Changing a nanobody against UPF0102 protein I5731_06185

The target, UPF0102 protein I5731_06185 from Alphaproteobacteria: MPDRSRRPSPGTGTARRRRAEGWGNTAERIVELILRARGWRVLARRFETHSGEIDLVVRRGGTVAFVEVKAREDLAGAAEAVDVRSRRRIVRAAMLFMQKHPALAGCDQRFDVALVRRWRWPVIITDAFRADD

The starting binder, a 123-residue nanobody: QLQLQESGPGLVKPSETLSLTCTVSGGGSSFSRYYWGWIRQPPGKGLEWIGHIYGSGSTDYNPSLENRVTISVDTSKNQFSLKLSSVTAADTAVYYCARILPILDGPPYPAVRGQGTLVTVSS

The predicted pose of the binder on its target:
């Protein structure tokens, strides 16, 4: 089913909604730049499927990482940053991504969470959840 | 309200094994989806990651300690443990159990930790 991960009404939005979208885009760009600086290659941005969306798909060597970007202020709650429903949607989207890229079949898969905080360096939690969780 | 509580002897003789247990209670205490581990703070120094375990399965240890460290889980008791063998005075520290977040290019972060327990290594 189409859901709120699809674009809302074209060309309309409140200042609050536009600011939230702008911050989300900025956060994803910051995470992307950090990952590229650490040798990761971006394979996809905002990979959307009917089952879910992945904010960034990156690769370094034999590892493909599916990265969820969160604008959060609190590291202590980070383990709960992606709820079970969201994890399932991300895992389903990742499976579709890998089906479309059979050359990556030999790579290890990892699900990371990037926390972007105002006025602080972003933190990337590696292997934040597993597909079989 | 996940809660972690360290228990074990506060005094250990040199060359013996330091043994601590962490009792886990409250929401989010299932071991199957989380990293559980130990950190320590020697007097006047920063925090040092000792190691952690994912669920009841794979372990990862600080390379400087790996020859002396074992971390294990007893899910029937909602506990995980630390054994550090062949201790010396350098192992005197406040020990914390924690739910750990692995961090890209950084030390693992103790997102939820216990109150801490002082362990002194002395004759």
């Amino acid at each position: 089913m189409p859901d709120r991960s699809r674009r809302p009404s074209p060309g309309t939005g409140t200042a609050r909604r536009r600011r939230a979208e702008g911050w989300g885009n900025t956060a994803e760009r910051i995470v992307e730049l950090i990952l590229r600086a650490r040798g990761w290659r971006v394979l996809a941005r905002r990979f959307e499927t009917h089952s879910g969306e992945i904010d960034l798909v990156v690769r370094r060597g034999g590892t493909v990482a599916f990265v969820e970007v969160k604008a959060r202020e609190d590291l202590a709650g980070a383990a709960e940053a992606v709820d079970v429903r969201s994890r399932r949607r991300i895992v389903r989207a990742a499976m579709l991504f890998m089906q479309k890229h059979p050359a990556l079949a030999g790579c290890d898969q990892r699900f990371d969470v990037a926390l972007v905080r105002r006025w602080r360096w972003p933190v990337i939690i590696t292997d934040a959840f597993r597909a079989d969780d | 309200q996940l809660q972690l509580q360290e228990s074990g002897p506060g005094l250990v003789k040199p060359s013996e094994t330091l043994s601590l247990t962490c009792t886990v209670s409250g929401g989010g205490s299932s071991f199957s989806r989380y990293y559980w581990g130990w950190i320590r703070q020697p007097p006047g120094k920063g925090l040092e990651w000792i190691g952690h375990i994912y669920g009841s399965g794979s372990t990862d240890y600080n390379p400087s300690l790996e020859n002396r460290v074992t971390i294990s889980v007893d899910t029937s008791k909602n506990q995980f443990s630390l054994k550090l063998s062949s201790v010396t005075a350098a192992d005197t520290a406040v020990y914390y159990c924690a739910r750990i977040l692995p961090i890209l290019d950084g030390p693992p972060y103790p997102a939820v930790r216990g109150q801490g327990t002082l362990v002194t290594v002395s004759s």

The site on the target includes a strand and loop from Val123 to Asp133, a loop and helical region from Leu75 to Arg87, and a patch around Arg38. Numbering is sequential along each chain, with no antibody scheme, and residues belong to the binder unless marked as the target's. All structures and binding outcomes here are computed rather than measured.

Trial 1. Q: Tyr35 hydrogen-bonds to target Asp127 and Arg130, Tyr54 to target Asp133, and the Leu104 backbone to target Ile124, while Tyr109 rests on target Leu75. Do leucine in place of Tyr35, phenylalanine in place of Tyr54, threonine in place of Leu104 and proline in place of Tyr109 reduce the binder's hold?

A: Yes, the predicted hold is greatly reduced, and the starting design remains the running best. No reliable binding arrangement emerges. Losing hydrogen-bonding hydroxyls may contribute, but the four mutations cannot be separated.

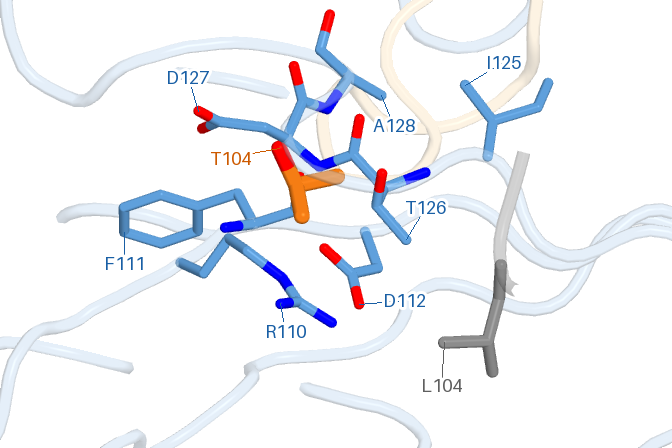
Threonine (new, orange) in place of Leu104 (old, gray), overlaid on the earlier pose, with target residues including Ile125, Thr126 and Asp127 in blue. Here and below, any dashes link polar atoms that lie close in one sampled model; the text goes by what most predictions agree on, which may be fewer bonds.

Trial 2. Q: Tyr34 lies against target Ala79 and hydrogen-bonds to target Glu80, and Ile103 touches target Val123. Do histidine in place of Tyr34 and tyrosine in place of Ile103 make a better or a worse binder?

A: A far worse binder, by prediction. Its placement on the target is too uncertain for contacts to explain why.

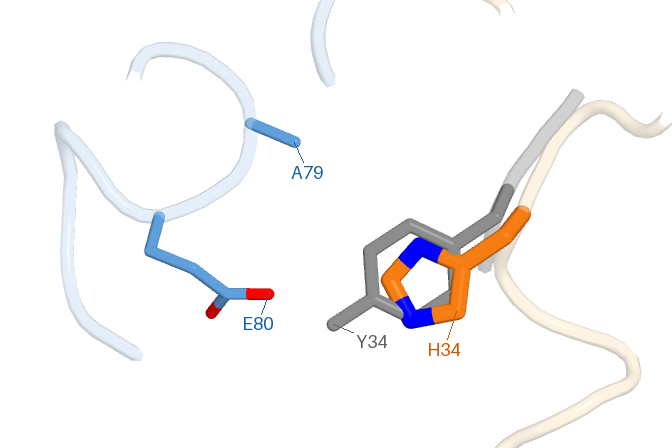
Histidine in place of Tyr34, overlaid on the earlier pose beside target Ala79 and Glu80.

Trial 3. Q: Pro102 bonds backbone to backbone with target Thr126, and Ala111 grazes target Leu75 and Ala76. Do histidine in place of Pro102 and phenylalanine in place of Ala111 improve binding?

A: No, predicted binding stays about the same, and neither is kept. His102 retains the backbone bond, and Phe111 settles against target Leu75, Ala76 and Ala79. Tyr35 loses its bond to the target Asp127 backbone, perhaps offsetting the added packing.

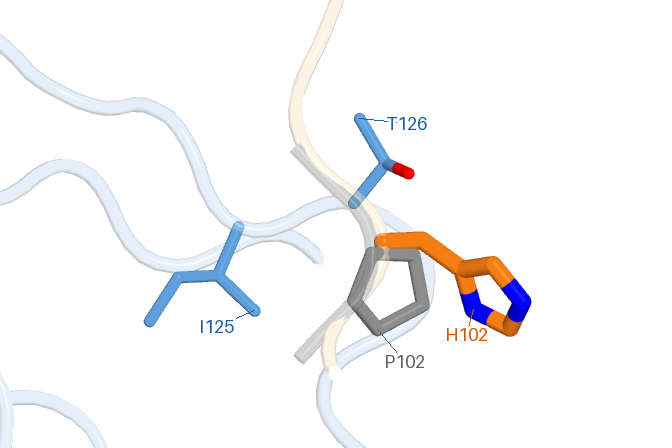
Histidine in place of Pro102, with target Ile125 and Thr126.

Trial 4. Q: Tyr54 leans on target Arg130 and bonds to target Asp133, while Ala111 skims target Leu75 and Ala76. Would serine in place of Tyr54 and threonine in place of Ala111 leave the design binding differently from the running best?

A: Yes, more weakly in the model. Ser54 hardly reaches target Arg130, Thr111 has no lasting contact, and Tyr35 loses some hydrogen bonding. Serine is probably too short to stand in for the ring.

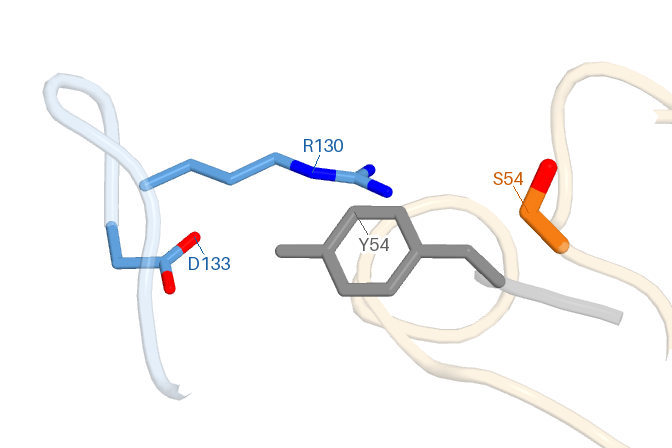
Serine in place of Tyr54, with target Arg130 and Asp133.

Trial 5. Q: Pro102 pairs with the backbone of target Thr126, and Ala111 lightly touches target Leu75 and Ala76. Leucine in place of Pro102 and serine in place of Ala111 would impair recognition. True?

A: Not true; predicted recognition improves, and both enter the running best. Leu102 keeps the backbone bond, and Ser111 brushes target Ala76. Ser58 gains a hydrogen bond to target Arg130, and the Leu104 backbone one to target Arg38, though Tyr35 loses its bond to the target Asp127 side chain. Removing rigid proline may let the CDR3 loop settle better, but histidine brings no net gain in trial 3, so the cause is uncertain.

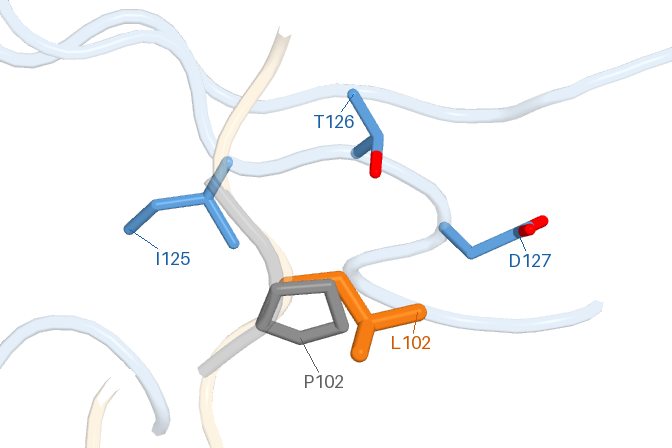
Leucine in place of Pro102, with target Ile125, Thr126 and Asp127.

Trial 6. Q: Tyr35 bonds to the target Asp127 backbone, and Leu101 nestles among target Leu75, Ala79 and Ile125. Do asparagine in place of Tyr35 and tyrosine in place of Leu101 loosen the hold?

A: Yes, the modelled hold is much looser. Tyr101 keeps the packing and bonds to the target Ala79 backbone, but Asn35 scarcely reaches target Asp127, and Tyr34 and Leu104 lose hydrogen bonds. These losses seem to outweigh the gains.

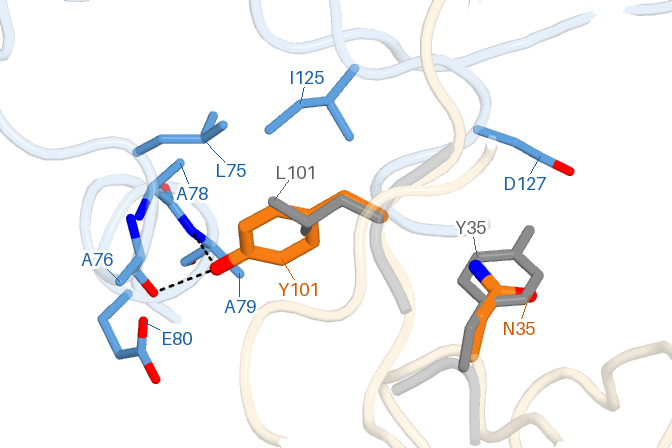
Tyrosine in place of Leu101 and asparagine in place of Tyr35, with target Leu75, Ala79, Ile125 and Asp127.

Trial 7. Q: Tyr34 contacts target Ala79 and Glu80, and Leu102 pairs with the target Thr126 backbone. Is the binder better or worse with threonine in place of Tyr34 and phenylalanine in place of Leu102?

A: Worse, as computed. Phe102 keeps and extends the backbone bonding, whereas Thr34 makes no consistent contact. The missing ring at position 34 is the likelier cause.

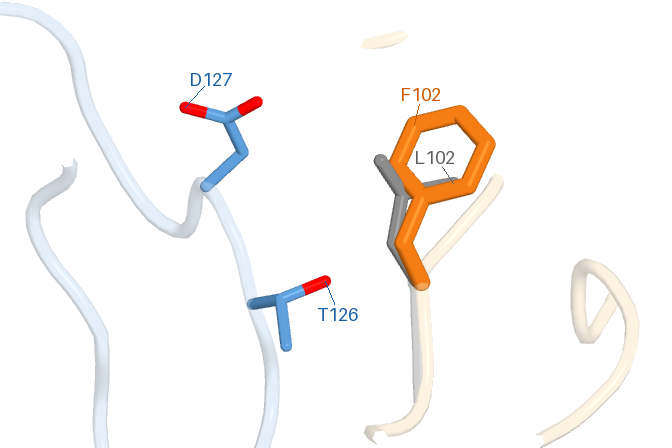
Phenylalanine in place of Leu102, with target Thr126 and Asp127.

Trial 8. Q: Arg33 touches target Val84 near the like charge of target Arg87, and Arg99 forms a salt bridge with target Glu80. Do tyrosine in place of Arg33 and glycine in place of Arg99 improve binding?

A: No, predicted binding is far worse, with no dependable pose. Losing the salt bridge may cost more than easing the repulsion gains, or tyrosine may fit poorly.

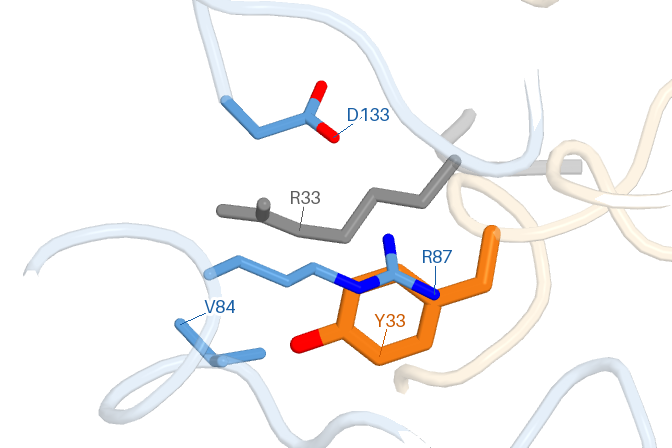
Tyrosine in place of Arg33, overlaid on the earlier pose near target Val84, Arg87 and Asp133.

Trial 9. Q: Tyr35 bonds to target Asp127, Ile103 touches target Val123, Asp105 pairs with target Arg60, and Tyr109 meets target Leu75. Would the design bind differently with phenylalanine in place of Tyr35, valine in place of Ile103, asparagine in place of Asp105 and glutamate in place of Tyr109?

A: Yes, far more weakly by prediction, and its position is unresolved. Removing a hydroxyl and a salt bridge while putting charge beside a nonpolar leucine could all contribute.

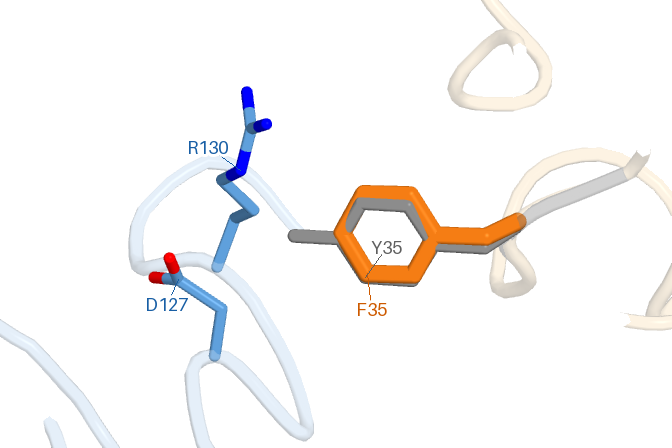
Phenylalanine in place of Tyr35, overlaid on the earlier pose near target Asp127 and Arg130.

Trial 10. Q: Ser29 has no stable contact, Arg33 sits by target Val84 and Arg87, Ile103 touches target Val123, and Ser111 brushes target Ala76. Threonine in place of Ser29, glycine in place of Arg33, leucine in place of Ile103 and alanine in place of Ser111 would impair recognition. True?

A: Not true; recognition is predicted to improve, and all four are carried forward. The Gly33 backbone hydrogen-bonds to target Arg87, while the other new residues make little or no contact. Asp105 gains a salt bridge to target Arg38, and Tyr34 loses its bond to target Glu80. Trading repulsion for a hydrogen bond at position 33 is a plausible reason, though it is not tested alone.

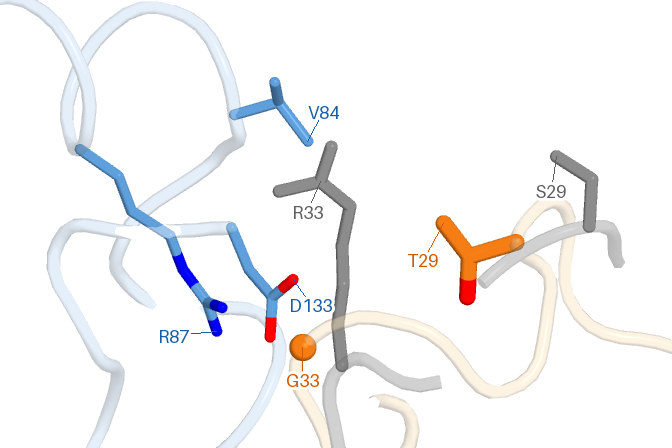
Glycine in place of Arg33 and threonine in place of Ser29, with target Val84, Arg87 and Asp133.

Trial 11. Q: Arg99 lies against target Ala79 and pairs with target Glu80, and Leu102 bonds to the target Thr126 backbone. Does tryptophan in place of both Arg99 and Leu102 reduce the hold?

A: Yes, the expected hold falls sharply, and no trustworthy complex emerges. Tryptophan cannot form the salt bridge, and two bulky rings may crowd the loop.

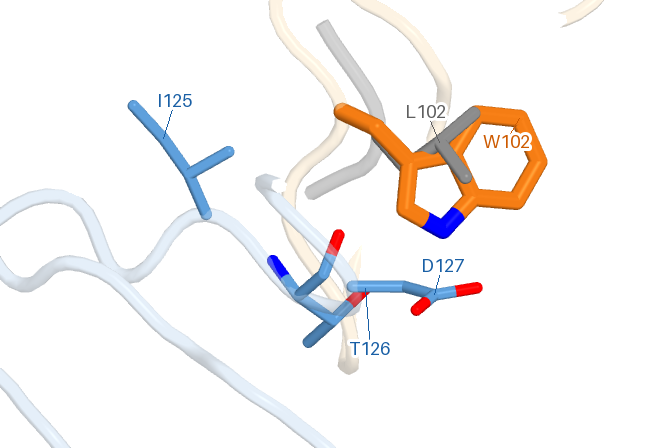
Tryptophan in place of Leu102, overlaid on the earlier pose beside target Ile125, Thr126 and Asp127.

Trial 12. Q: Gly33 bonds to target Arg87, and Tyr35 to both backbone and side chain of target Asp127. Do phenylalanine in place of Gly33 and glutamate in place of Tyr35 give a better or a worse binder?

A: A much worse one in the model. Phe33 rests on target Asp132 without the former bond, Glu35 only grazes target Arg130, and Tyr54 loses its hydrogen bonds. Target Asp127 probably repels the glutamate.

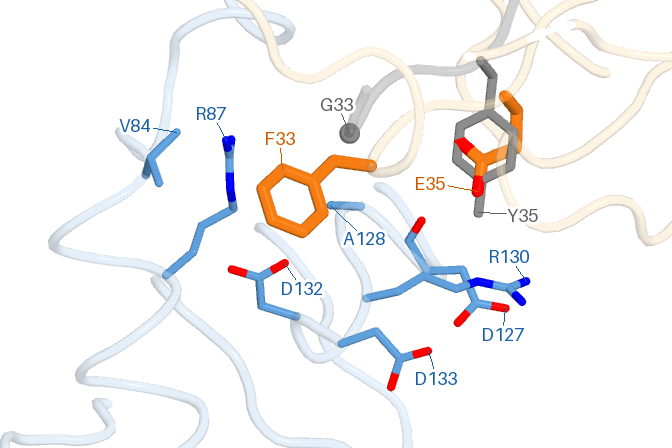
Phenylalanine in place of Gly33 and glutamate in place of Tyr35, with target Arg87, Asp127, Arg130 and Asp132.

Trial 13. Q: Tyr35 engages target Asp127, Tyr54 target Arg130 and Asp133, Leu104 target Arg38, Ile124 and Thr126, and Tyr109 target Leu75. Does binding improve with glutamate in place of Tyr35, glutamine in place of Tyr54, serine in place of Leu104 and isoleucine in place of Tyr109?

A: No, computed binding is far worse, and the binder cannot be placed with confidence. Stripping three rings and a leucine likely removes too much packing surface.

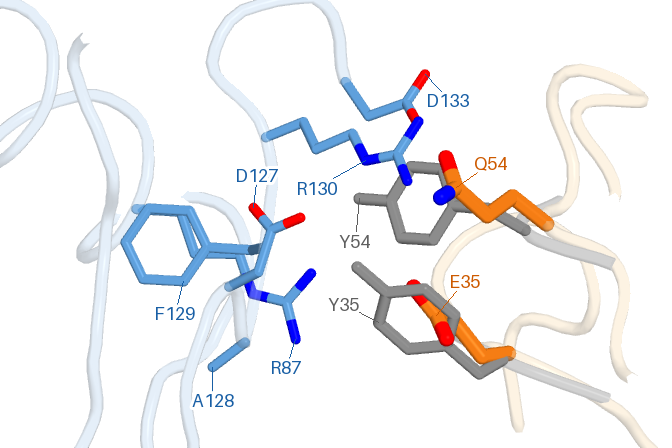
Glutamine in place of Tyr54 and glutamate in place of Tyr35, overlaid on the earlier pose near target Asp127, Arg130 and Asp133.

Trial 14. Q: Ser56 has no regular target contact, and Asp105 forms a salt bridge with target Arg38. Would glycine in place of both Ser56 and Asp105 alter binding?

A: Yes, it is predicted to weaken. Gly105 merely skims target Arg38. Despite new contacts from Tyr35, Leu102 and Leu103, the lost charge pair or added loop flexibility may dominate.

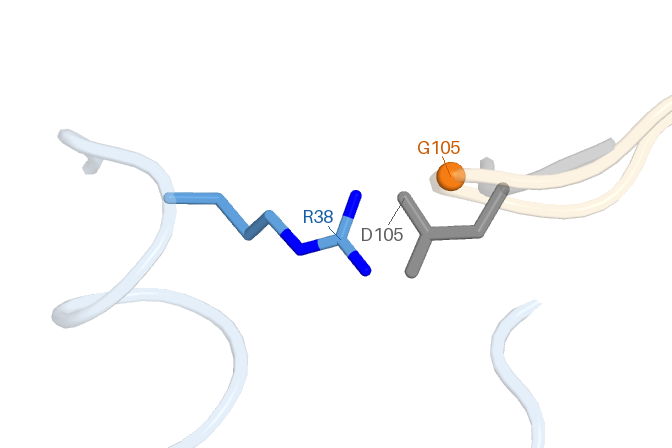
Glycine in place of Asp105, with target Arg38.

Trial 15. Q: Tyr35 bonds to target Asp127, Tyr54 to target Arg130 and Asp133, and Leu102 to target Thr126, while Asp105 pairs with target Arg38. Isoleucine in place of Tyr35, aspartate in place of Tyr54, valine in place of Leu102 and tyrosine in place of Asp105 would impair recognition. True?

A: True, predicted recognition is severely impaired. Ile35 loses steady contact, Val102 keeps the backbone pairing, and Tyr105 meets target Arg38 without a complementary charge. Asp54 gains a salt bridge to target Arg130, apparently too little to compensate.

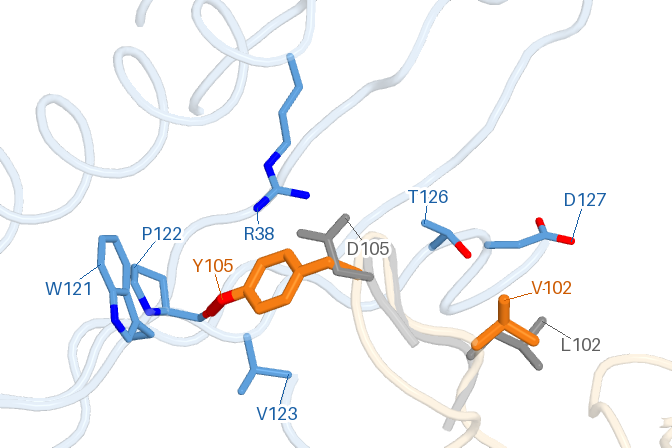
Valine in place of Leu102 and tyrosine in place of Asp105, with target Arg38, Val123 and Thr126.

Trial 16. Q: Gly28 makes no persistent contact, and Tyr34 now rests only on target Ala79. Do serine in place of Gly28 and phenylalanine in place of Tyr34 reduce the hold?

A: No, the predicted hold becomes firmer, and both join the running best. Ser28 also lacks steady contact, while Phe34 lies against target Ala79 and Glu80. Arg99 gains packing with target Glu80, and Leu101 with target Ala78. Dropping a hydroxyl that no longer bonds to the target may let the ring sit closer, though Ser28 could also contribute.

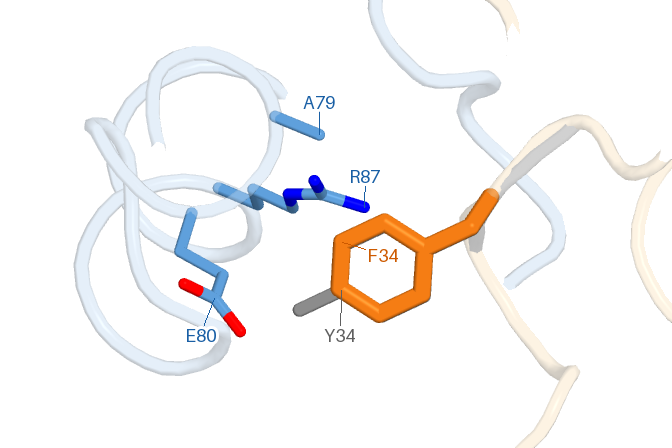
Phenylalanine in place of Tyr34, with target Ala79, Glu80 and Arg87.

Trial 17. Q: Gly33 bonds to target Arg87, and Leu104 fits against target Arg38, Ile124 and Thr126. Do glutamine in place of Gly33 and tyrosine in place of Leu104 improve binding?

A: No, modelled binding is far worse. Tyr104 keeps those contacts and adds hydrogen bonds to target Trp40 and Arg60, but Gln33 loses the backbone bond, and the packing gained in trial 16 disappears. Either larger side chain may shift the binder out of its close fit.

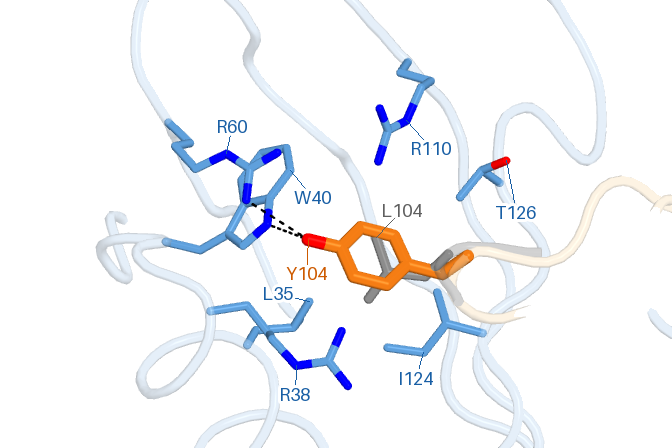
Tyrosine in place of Leu104, with target Arg38, Trp40, Arg60 and Ile124.

The overall best comes from trial 16 and is predicted to bind far better than the start. It carries Ser28, Thr29, Gly33, Phe34, Leu102 and Leu103.

Its sequence: QLQLQESGPGLVKPSETLSLTCTVSGGSTSFSGFYWGWIRQPPGKGLEWIGHIYGSGSTDYNPSLENRVTISVDTSKNQFSLKLSSVTAADTAVYYCARILLLLDGPPYPAVRGQGTLVTVSS

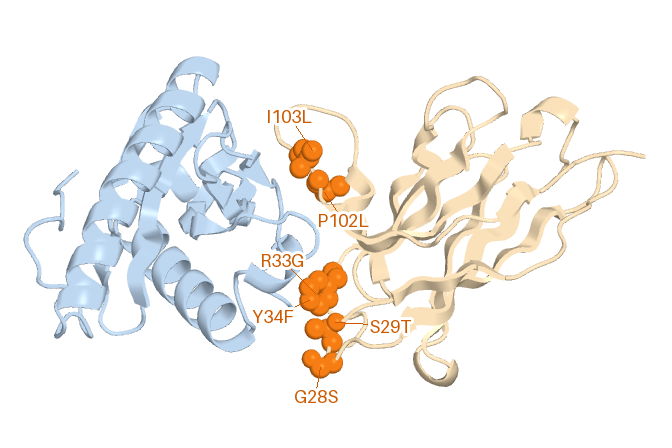
The whole final complex, with the target pale blue, the binder pale orange and side chains that differ from the start as orange spheres.

What does this target want? Mutations always come in groups here, so single-position preferences are inferences. The predictions favor a CDR3 whose backbone pairs with target Thr126 and Ile124 through Leu102 and Leu104. Nonpolar packing surrounds this pairing, with Leu101 on target Ala78, Ala79 and Ile125, and Tyr109 on target Leu75. Complementary charges add to it, with Arg99 facing target Glu80 and Asp105 facing target Arg38.

In the other loops, the predictions favor glycine at 33 beside target Arg87, phenylalanine at 34 over target Ala79 and Glu80, and tyrosines at 35 and 54, which both pack and hydrogen-bond along the target's Asp127 to Asp133 loop, supported by Ser58. They argue against positive charge or bulk at 33, replacing either of those tyrosines, removing the salt bridges, and enlarging side chains to gain new contacts at the expense of existing ones.